User: What surface does the binder cover on this diguanylate cyclase from Archangiaceae?

Target: MSERAPQVCPRTGAYLRPHFEELLARAVSDAHQARLPLTVLWVDVDETQEGNDAHGREAMDGALSALVDELAAELDGRGPIGRTEGDAFAALLYAVTPDMGERLAERMRRRFAARRFGPEPAGFHLTVSVGVAALRPQEPYGNLLDAAEAACLQAKQAGRDRVVRR

Starting minibinder, 79 residues: SLKEKIKEAIKEKEEEGNEKAVEILKTVLWLLDLFGEDVDEEEIEKELDELLERLEEFVEKNGDDDDDDEEEEKKKKKK

This is the structural model for those sequences.
């Protein structure tokens, strides 16, 4: 009824989870009607507690903001990015097949791992674990999002710094 | 080339006013630019053809959202 401004995380610019889920639900409905592919990435920064201990919370918050900027740049602005949990983000990729979603996630993972964070000249490196899930027939948006999260957990359990596709 | 085929399809869908098809084709072109030498162009062309067929079915089935009541009102006011 009344229109509200999009709710975003002020530190990262990513959509807050409820708004991201609204966008995802709409995209899932459209994809079912059109029978088009839809892929979700779940991206979790590895070892954030260790990073906080080593570099401080402000440096890690800055790194999370840079992650969102890097994700947006890697996606060429094509997918909404949501902050789903403290150090976890999701991206919604409309019309992206599972094979292409996995390839895109791997490219982003490699580029992020090579990126230097923090102040010059020292800086530090971070890695991400990525879960990839493509929409299945008649699948609700919540199951899709949960599947991407579960795949990310599998990536972390397998040793982190990797992509797992459901 | 596959990229030229996609660019021509984009022009056709723009002339038809099919904004969803344009968005999808631009996404495919973008992915092809990103992964050029690392992709099987024959596989991508097959997937593209299948996507386009499904998109045509979707538009025909649900109609065009450009159907505006304001256009109907102008016809009704013609006297």
């Amino acid at each position: 009824m009344s229109e509200r401004a999009p709710q975003v995380c002020p530190r990262t610019g990513a959509y807050l989870r409820p708004h991201f889920e609204e966008l995802l639900a709409r995209a899932v409905s459209d994809a079912h009607q059109a029978r088009l592919p839809l892929t979700v990435l779940w991206v979790d920064v590895d070892e954030t507690q260790e990073g906080n201990d080593a570099h401080g919370r402000e440096a890690m918050d800055g790194a999370l903001s840079a992650l969102v900027d890097e994700l947006a740049a890697e996606l060429d602005g094509r997918g909404p990015i949501g902050r789903t949990e403290g150090d976890a983000f999701a991206a919604l990729l409309y019309a992206v097949t599972p094979d292409m979603g996995e390839r895109l996630a791997e490219r982003m993972r490699r580029r992020f791992a090579a990126r230097r964070f923090g102040p010059e000249p020292a800086g530090f490196h971070l890695t991400v674990s990525v879960g990839v899930a493509a929409l299945r027939p008649q699948e609700p948006y919540g199951n899709l999002l949960d599947a991407a999260e579960a795949a990310c957990l599998q990536a972390k359990q397998a040793g982190r710094d990797r992509v797992v596709r459901r | 080339s596959l990229k030229e085929k996609i660019k021509e399809a984009i022009k056709e869908k723009e002339e038809e006013g099919n904004e969803k098809a344009v968005e999808i084709l631009k996404t495919v072109l973008w992915l092809l630019d990103l992964f050029g030498e690392d992709v099987d162009e024959e596989e991508i062309e097959k997937e593209l053809d299948e996507l386009l067929e499904r998109l045509e079915e979707f538009v025909e089935k649900n109609g065009d959202d450009d159907d505006d009541d304001e256009e109907e009102e102008k016809k009704k006011k013609k006297k």

Reply: The site spans the target's helix and loop from Asp30 to Pro37, a stretch from Glu74 to Arg78, and the strand, loop and helix from Tyr94 to Arg107. It mixes nonpolar and charged side chains. All structures and binding verdicts here are computed predictions, not measurements. The starting design has no reliable placement on the target.

User: What does K20I/D38N/E47I/R54K do?

Reply: This mutant ranks lower than the start, which remains the working design. Neither docks convincingly, so contacts cannot explain the drop.

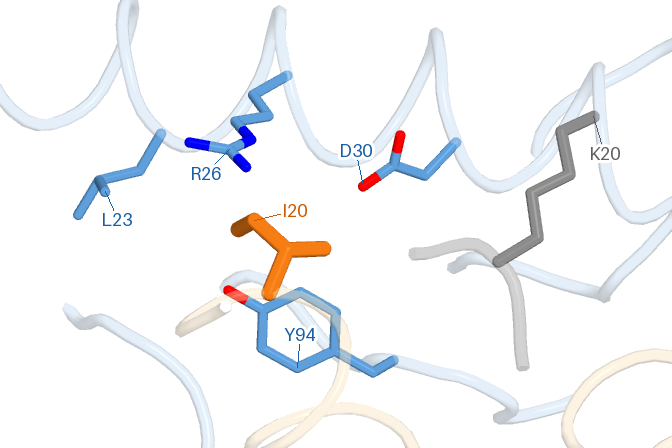
K20I near target Leu23, Arg26, Asp30 and Tyr94, with the old binder laid onto the new pose, the old side chain gray, the new orange and target residues blue. Throughout, dashed lines are the polar contacts of just the one model drawn; only those that persist from model to model count as bonds in the text.

User: And I24W/K26W/F58Y?

Reply: It ranks about the same, so the start stays. Two bulky tryptophans on binder helix 2 and a tyrosine on helix 3 leave the placement uncertain.

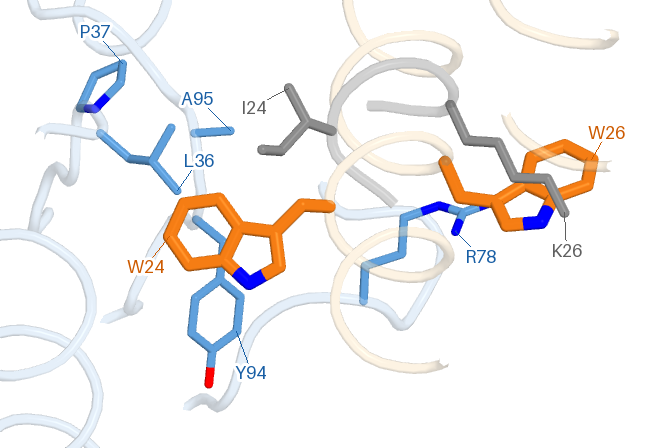
I24W and K26W beside target Leu36, Pro37, Arg78, Tyr94 and Ala95.

User: How does L34I/L51M fare?

Reply: It is more likely to bind, by the model, and becomes the working design. A definite pose appears: binder Ile34 on helix 2 rests against target Arg107, and binder Met51 on helix 3 against target Leu36 and Pro37. Flexible methionine plausibly suits that nonpolar patch, though either substitution could be responsible.

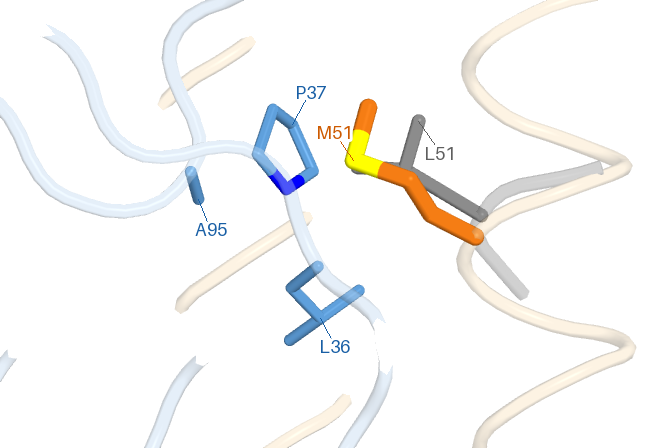
L51M with target Leu36, Pro37 and Ala95.

User: What about R54N/K74M/K75L?

Reply: It ranks far higher, and all three substitutions carry forward. Like the arginine before it, binder Asn54 lies against target Arg35 and hydrogen-bonds to its backbone, but it adds a hydrogen bond to the side chain. Removing a positive charge beside that arginine may also help. Binder positions 74 and 75 make no lasting contact before or after, so R54N is the likeliest cause, although it is not isolated.

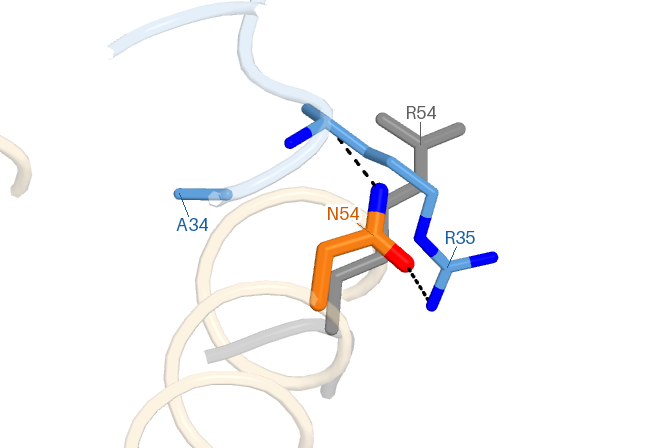
R54N beside target Ala34 and Arg35.

User: What happens with I34F/V39D/N54Y?

Reply: It ranks far worse and is dropped. The pose shifts, with binder Phe34 reaching target Glu74 and Leu104 as well as Arg107. Binder Asp39 trades valine's packing against target Met100 and Arg103 for a salt bridge to Arg107. Binder Tyr54 loses the hydrogen bonds to target Arg35 and meets Pro37 and Thr97 instead, while binder Met51 leaves target Leu36. The new contacts apparently cannot make up for the old arrangement.

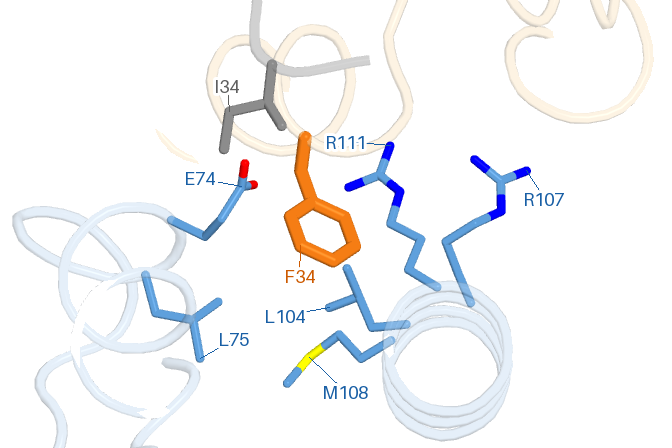
I34F near target Glu74, Leu104 and Arg107, with the old binder laid onto the new pose.

User: And K26I/L55I/E57T?

Reply: The ranking hardly moves, and the working design stands. Binder position 26 only grazes target Arg78 either way. Binder Thr57 loses glutamate's salt bridge to target Arg35, but binder Ile55 gains packing against target Leu36, and binder Lys20 engages target Asp30 and Ala34. Gains and losses may cancel.

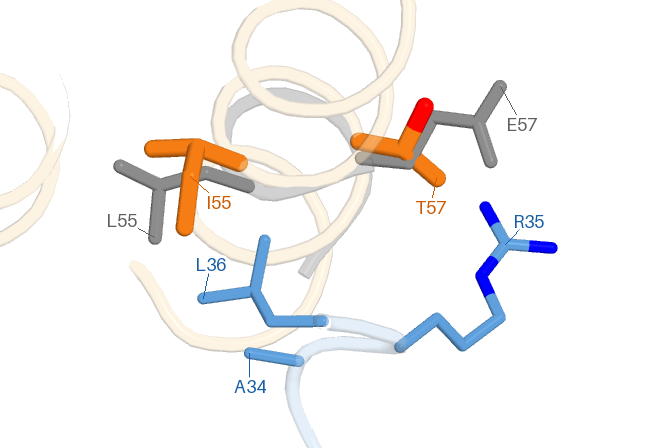
L55I and E57T with target Ala34, Arg35 and Leu36.

User: How does W30F/F35A/M51L compare?

Reply: By the model it is far less likely to bind, so it is set aside. In the working design, binder Trp30 covers target Leu75, Asp76, Arg78 and Leu104, and binder Phe35 covers target Met100, Arg103, Leu104 and Arg107. The mutant has no dependable pose. Shrinking both aromatics probably removes much buried surface, though replacing binder Met51 may contribute.

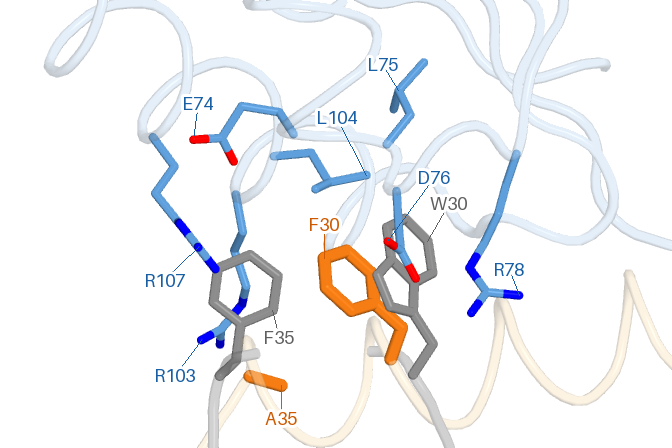
W30F and F35A facing target Leu75, Asp76, Arg78, Arg103, Leu104 and Arg107.

User: What does L31S/I34V/D38Q/N54T do?

Reply: It ranks far lower and is not kept. Its placement becomes uncertain. Binder Leu31 normally nestles against target Met100 and Leu104, where a small polar serine seems a poor match. The other substitutions alter residues touching target Arg107, Arg103 and Arg35, so the cause may be shared.

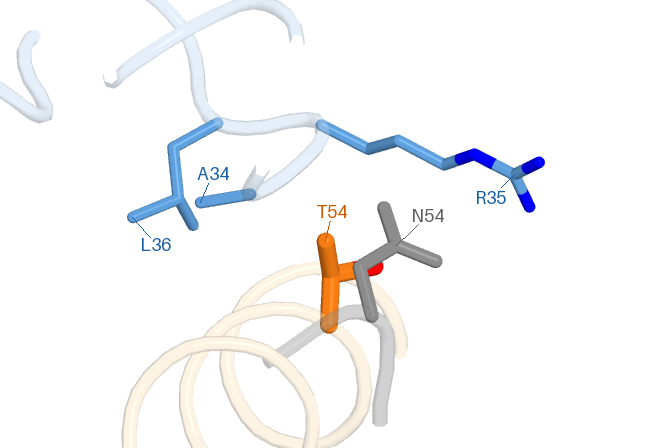
N54T near target Ala34, Arg35 and Leu36.

User: What about W30N/I34D/F35M/N54L?

Reply: This mutant ranks far worse, leaving the working design in place. No clear pose survives. Binder helix 2 loses both aromatic rings and gains polar groups at packing positions, while the side chain of binder Leu54 cannot hydrogen-bond to target Arg35. Any of these could matter.

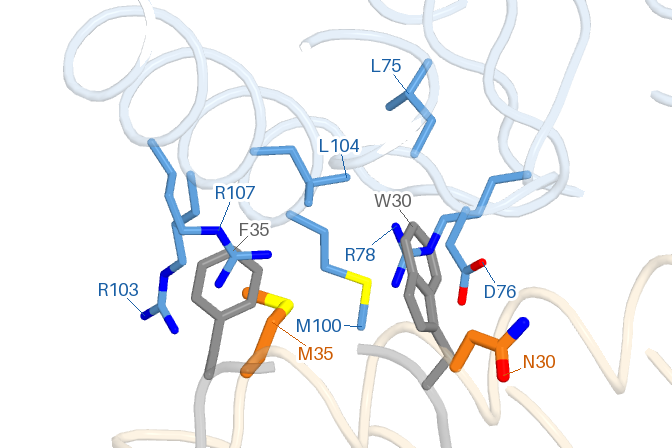
F35M and W30N among target Leu75, Arg78, Met100, Leu104 and Arg107.

User: And E23F/K26E/K61R?

Reply: It ranks better and becomes the working design. Binder positions 23 and 61 previously had no steady partner. Now binder Phe23 leans on target Tyr94, and binder Arg61 hydrogen-bonds to the backbone of target Gln33, while binder Glu26 still only brushes target Arg78. The additions seem to outweigh a positive charge near target Arg35 and lost packing between binder Phe35 and target Met100, and between binder Val39 and target Arg103.

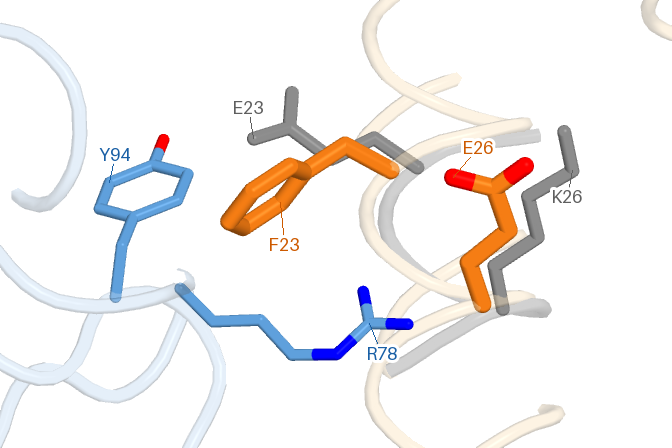
E23F and K26E with target Arg78 and Tyr94.

User: How does E47K/E57A fare?

Reply: The model makes it less likely to bind, and it is dropped. Binder Ala57 loses the salt bridge to target Arg35, and binder Lys47 loses a faint touch on target Thr97, although binder Phe35 regains target Met100. The bridge may matter, but E57T removes it without a net cost, perhaps because that mutant has more compensating contacts.

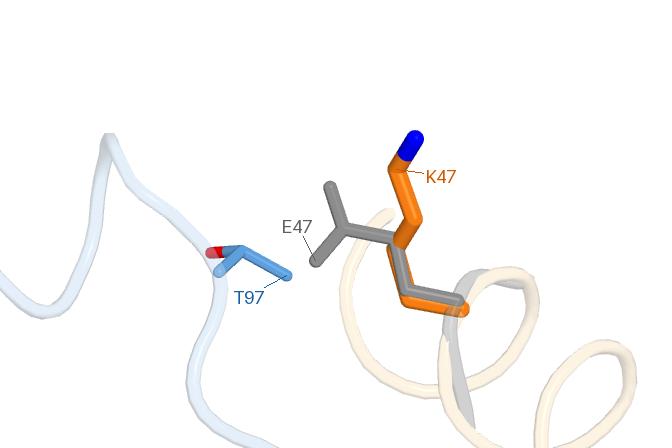
E47K near target Thr97.

User: What happens with T27S/I34L/N54D?

Reply: It ranks far lower and is discarded. The binder can no longer be placed reliably. Its Thr27 only skims the target, whereas its Ile34 and Asn54 engage target Arg107 and Arg35. Aspartate might seem a natural partner for arginine, but it lacks asparagine's hydrogen-bond donor, and leucine branches differently from isoleucine. Either difference could count.

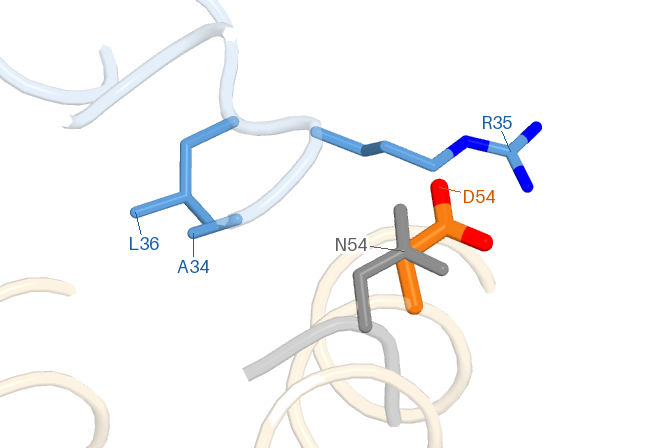
N54D beside target Ala34, Arg35 and Leu36.

User: What about A21M/L55V/F58M/V59Y?

Reply: It ranks higher and takes over as the working design. Binder Val55 settles against target Leu36, where leucine had only grazed target Ala34. Binder Met58 keeps phenylalanine's contacts with target Gln33 and Ala34. Helix 3 may fit more snugly, though binder Met21 and Tyr59, which make no steady target contact, could act indirectly.

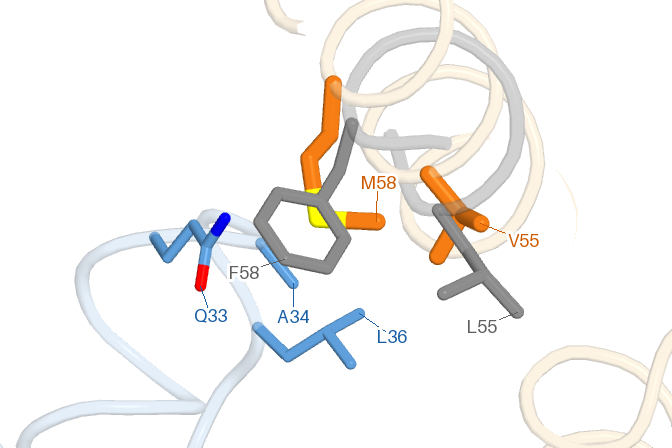
F58M and L55V with target Gln33, Ala34 and Leu36.

User: And F23I/I24L/D38W/V39I?

Reply: It is far less likely to bind, by the model, and is not carried forward. In the working design, binder Phe23, Ile24 and Val39 meet target Tyr94, Leu36 and Met100 respectively, and the backbone of binder Asp38 hydrogen-bonds to target Arg103. The mutant finds no convincing pose, perhaps because it loses an aromatic pairing and adds bulk to the loop.

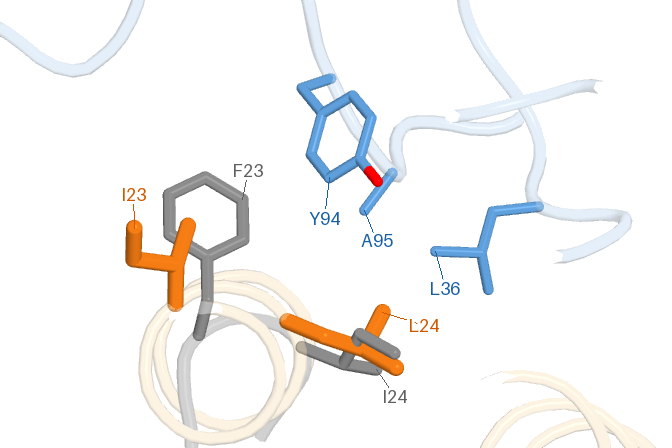
I24L and F23I near target Leu36, Tyr94 and Ala95.

User: How does E37D/E42D/I44V compare?

Reply: It ranks about level, so the working design is unchanged. Binder positions 37 and 42 keep their charge and still lack a steady target partner. Binder Val44 hardly reaches target Met100, which isoleucine presses against, suggesting some slack at this contact.

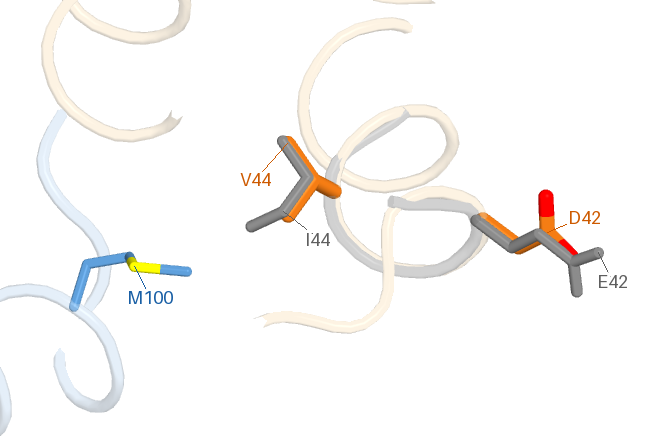
I44V and E42D with target Met100.

User: What does L31M/D38P/E47S do?

Reply: It ranks far worse and is rejected. Its pose is unresolved. Binder Met31 may fit target Met100 and Leu104 less well than leucine, and binder Pro38 may distort the loop that bonds to target Arg103. Any relief from removing binder Glu47's charge near target Asp99 appears insufficient.

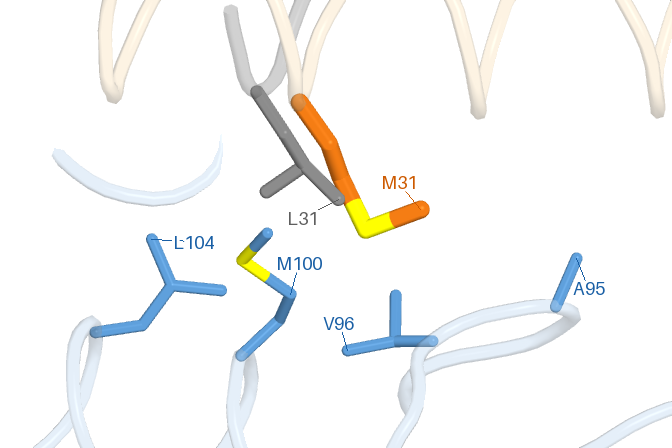
L31M among target Ala95, Val96, Met100 and Leu104.

User: Which design is best overall?

Reply: The one carrying A21M/E23F/K26E/L34I/L51M/R54N/L55V/F58M/V59Y/K61R/K74M/K75L ranks far higher than the start and has a confidently predicted interface.

Its sequence: SLKEKIKEAIKEKEEEGNEKMVFILETVLWLLDIFGEDVDEEEIEKELDEMLENVEEMYERNGDDDDDDEEEEMLKKKK

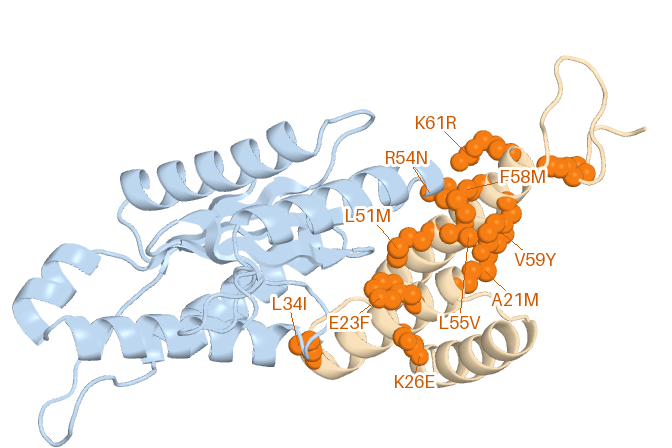
The whole final complex, with the target pale blue, the binder pale orange and side chains that differ from the start as orange spheres.

User: What does this target want from a binder?

Reply: The predictions favor a nonpolar face edged with polar contacts, though grouped substitutions leave individual roles inferred. On binder helix 2, that means aromatic Trp30 and Phe35 with aliphatic Leu31 and Ile34, together covering target Leu75, Met100, Leu104 and Arg107. Binder Phe23 offers a ring to target Tyr94, and binder Lys20 a positive charge to target Asp30.

Around target Leu36, they favor the binder's nonpolar Ile24, Met51 and Val55, with its Met58 over target Gln33 and Ala34. Binder Asn54 and Arg61 supply hydrogen bonds to the target backbone at Arg35 and Gln33, while the binder loop at Asp38 and Val39 holds target Arg103 and Met100.

The predictions disfavor mutants that shrink the binder's central aromatics, put polar groups in its nonpolar face, rework positions 38 and 39, or replace Asn54. Even conservative swaps at binder positions 31 and 34 deserve caution, since they appear in mutants that rank far lower.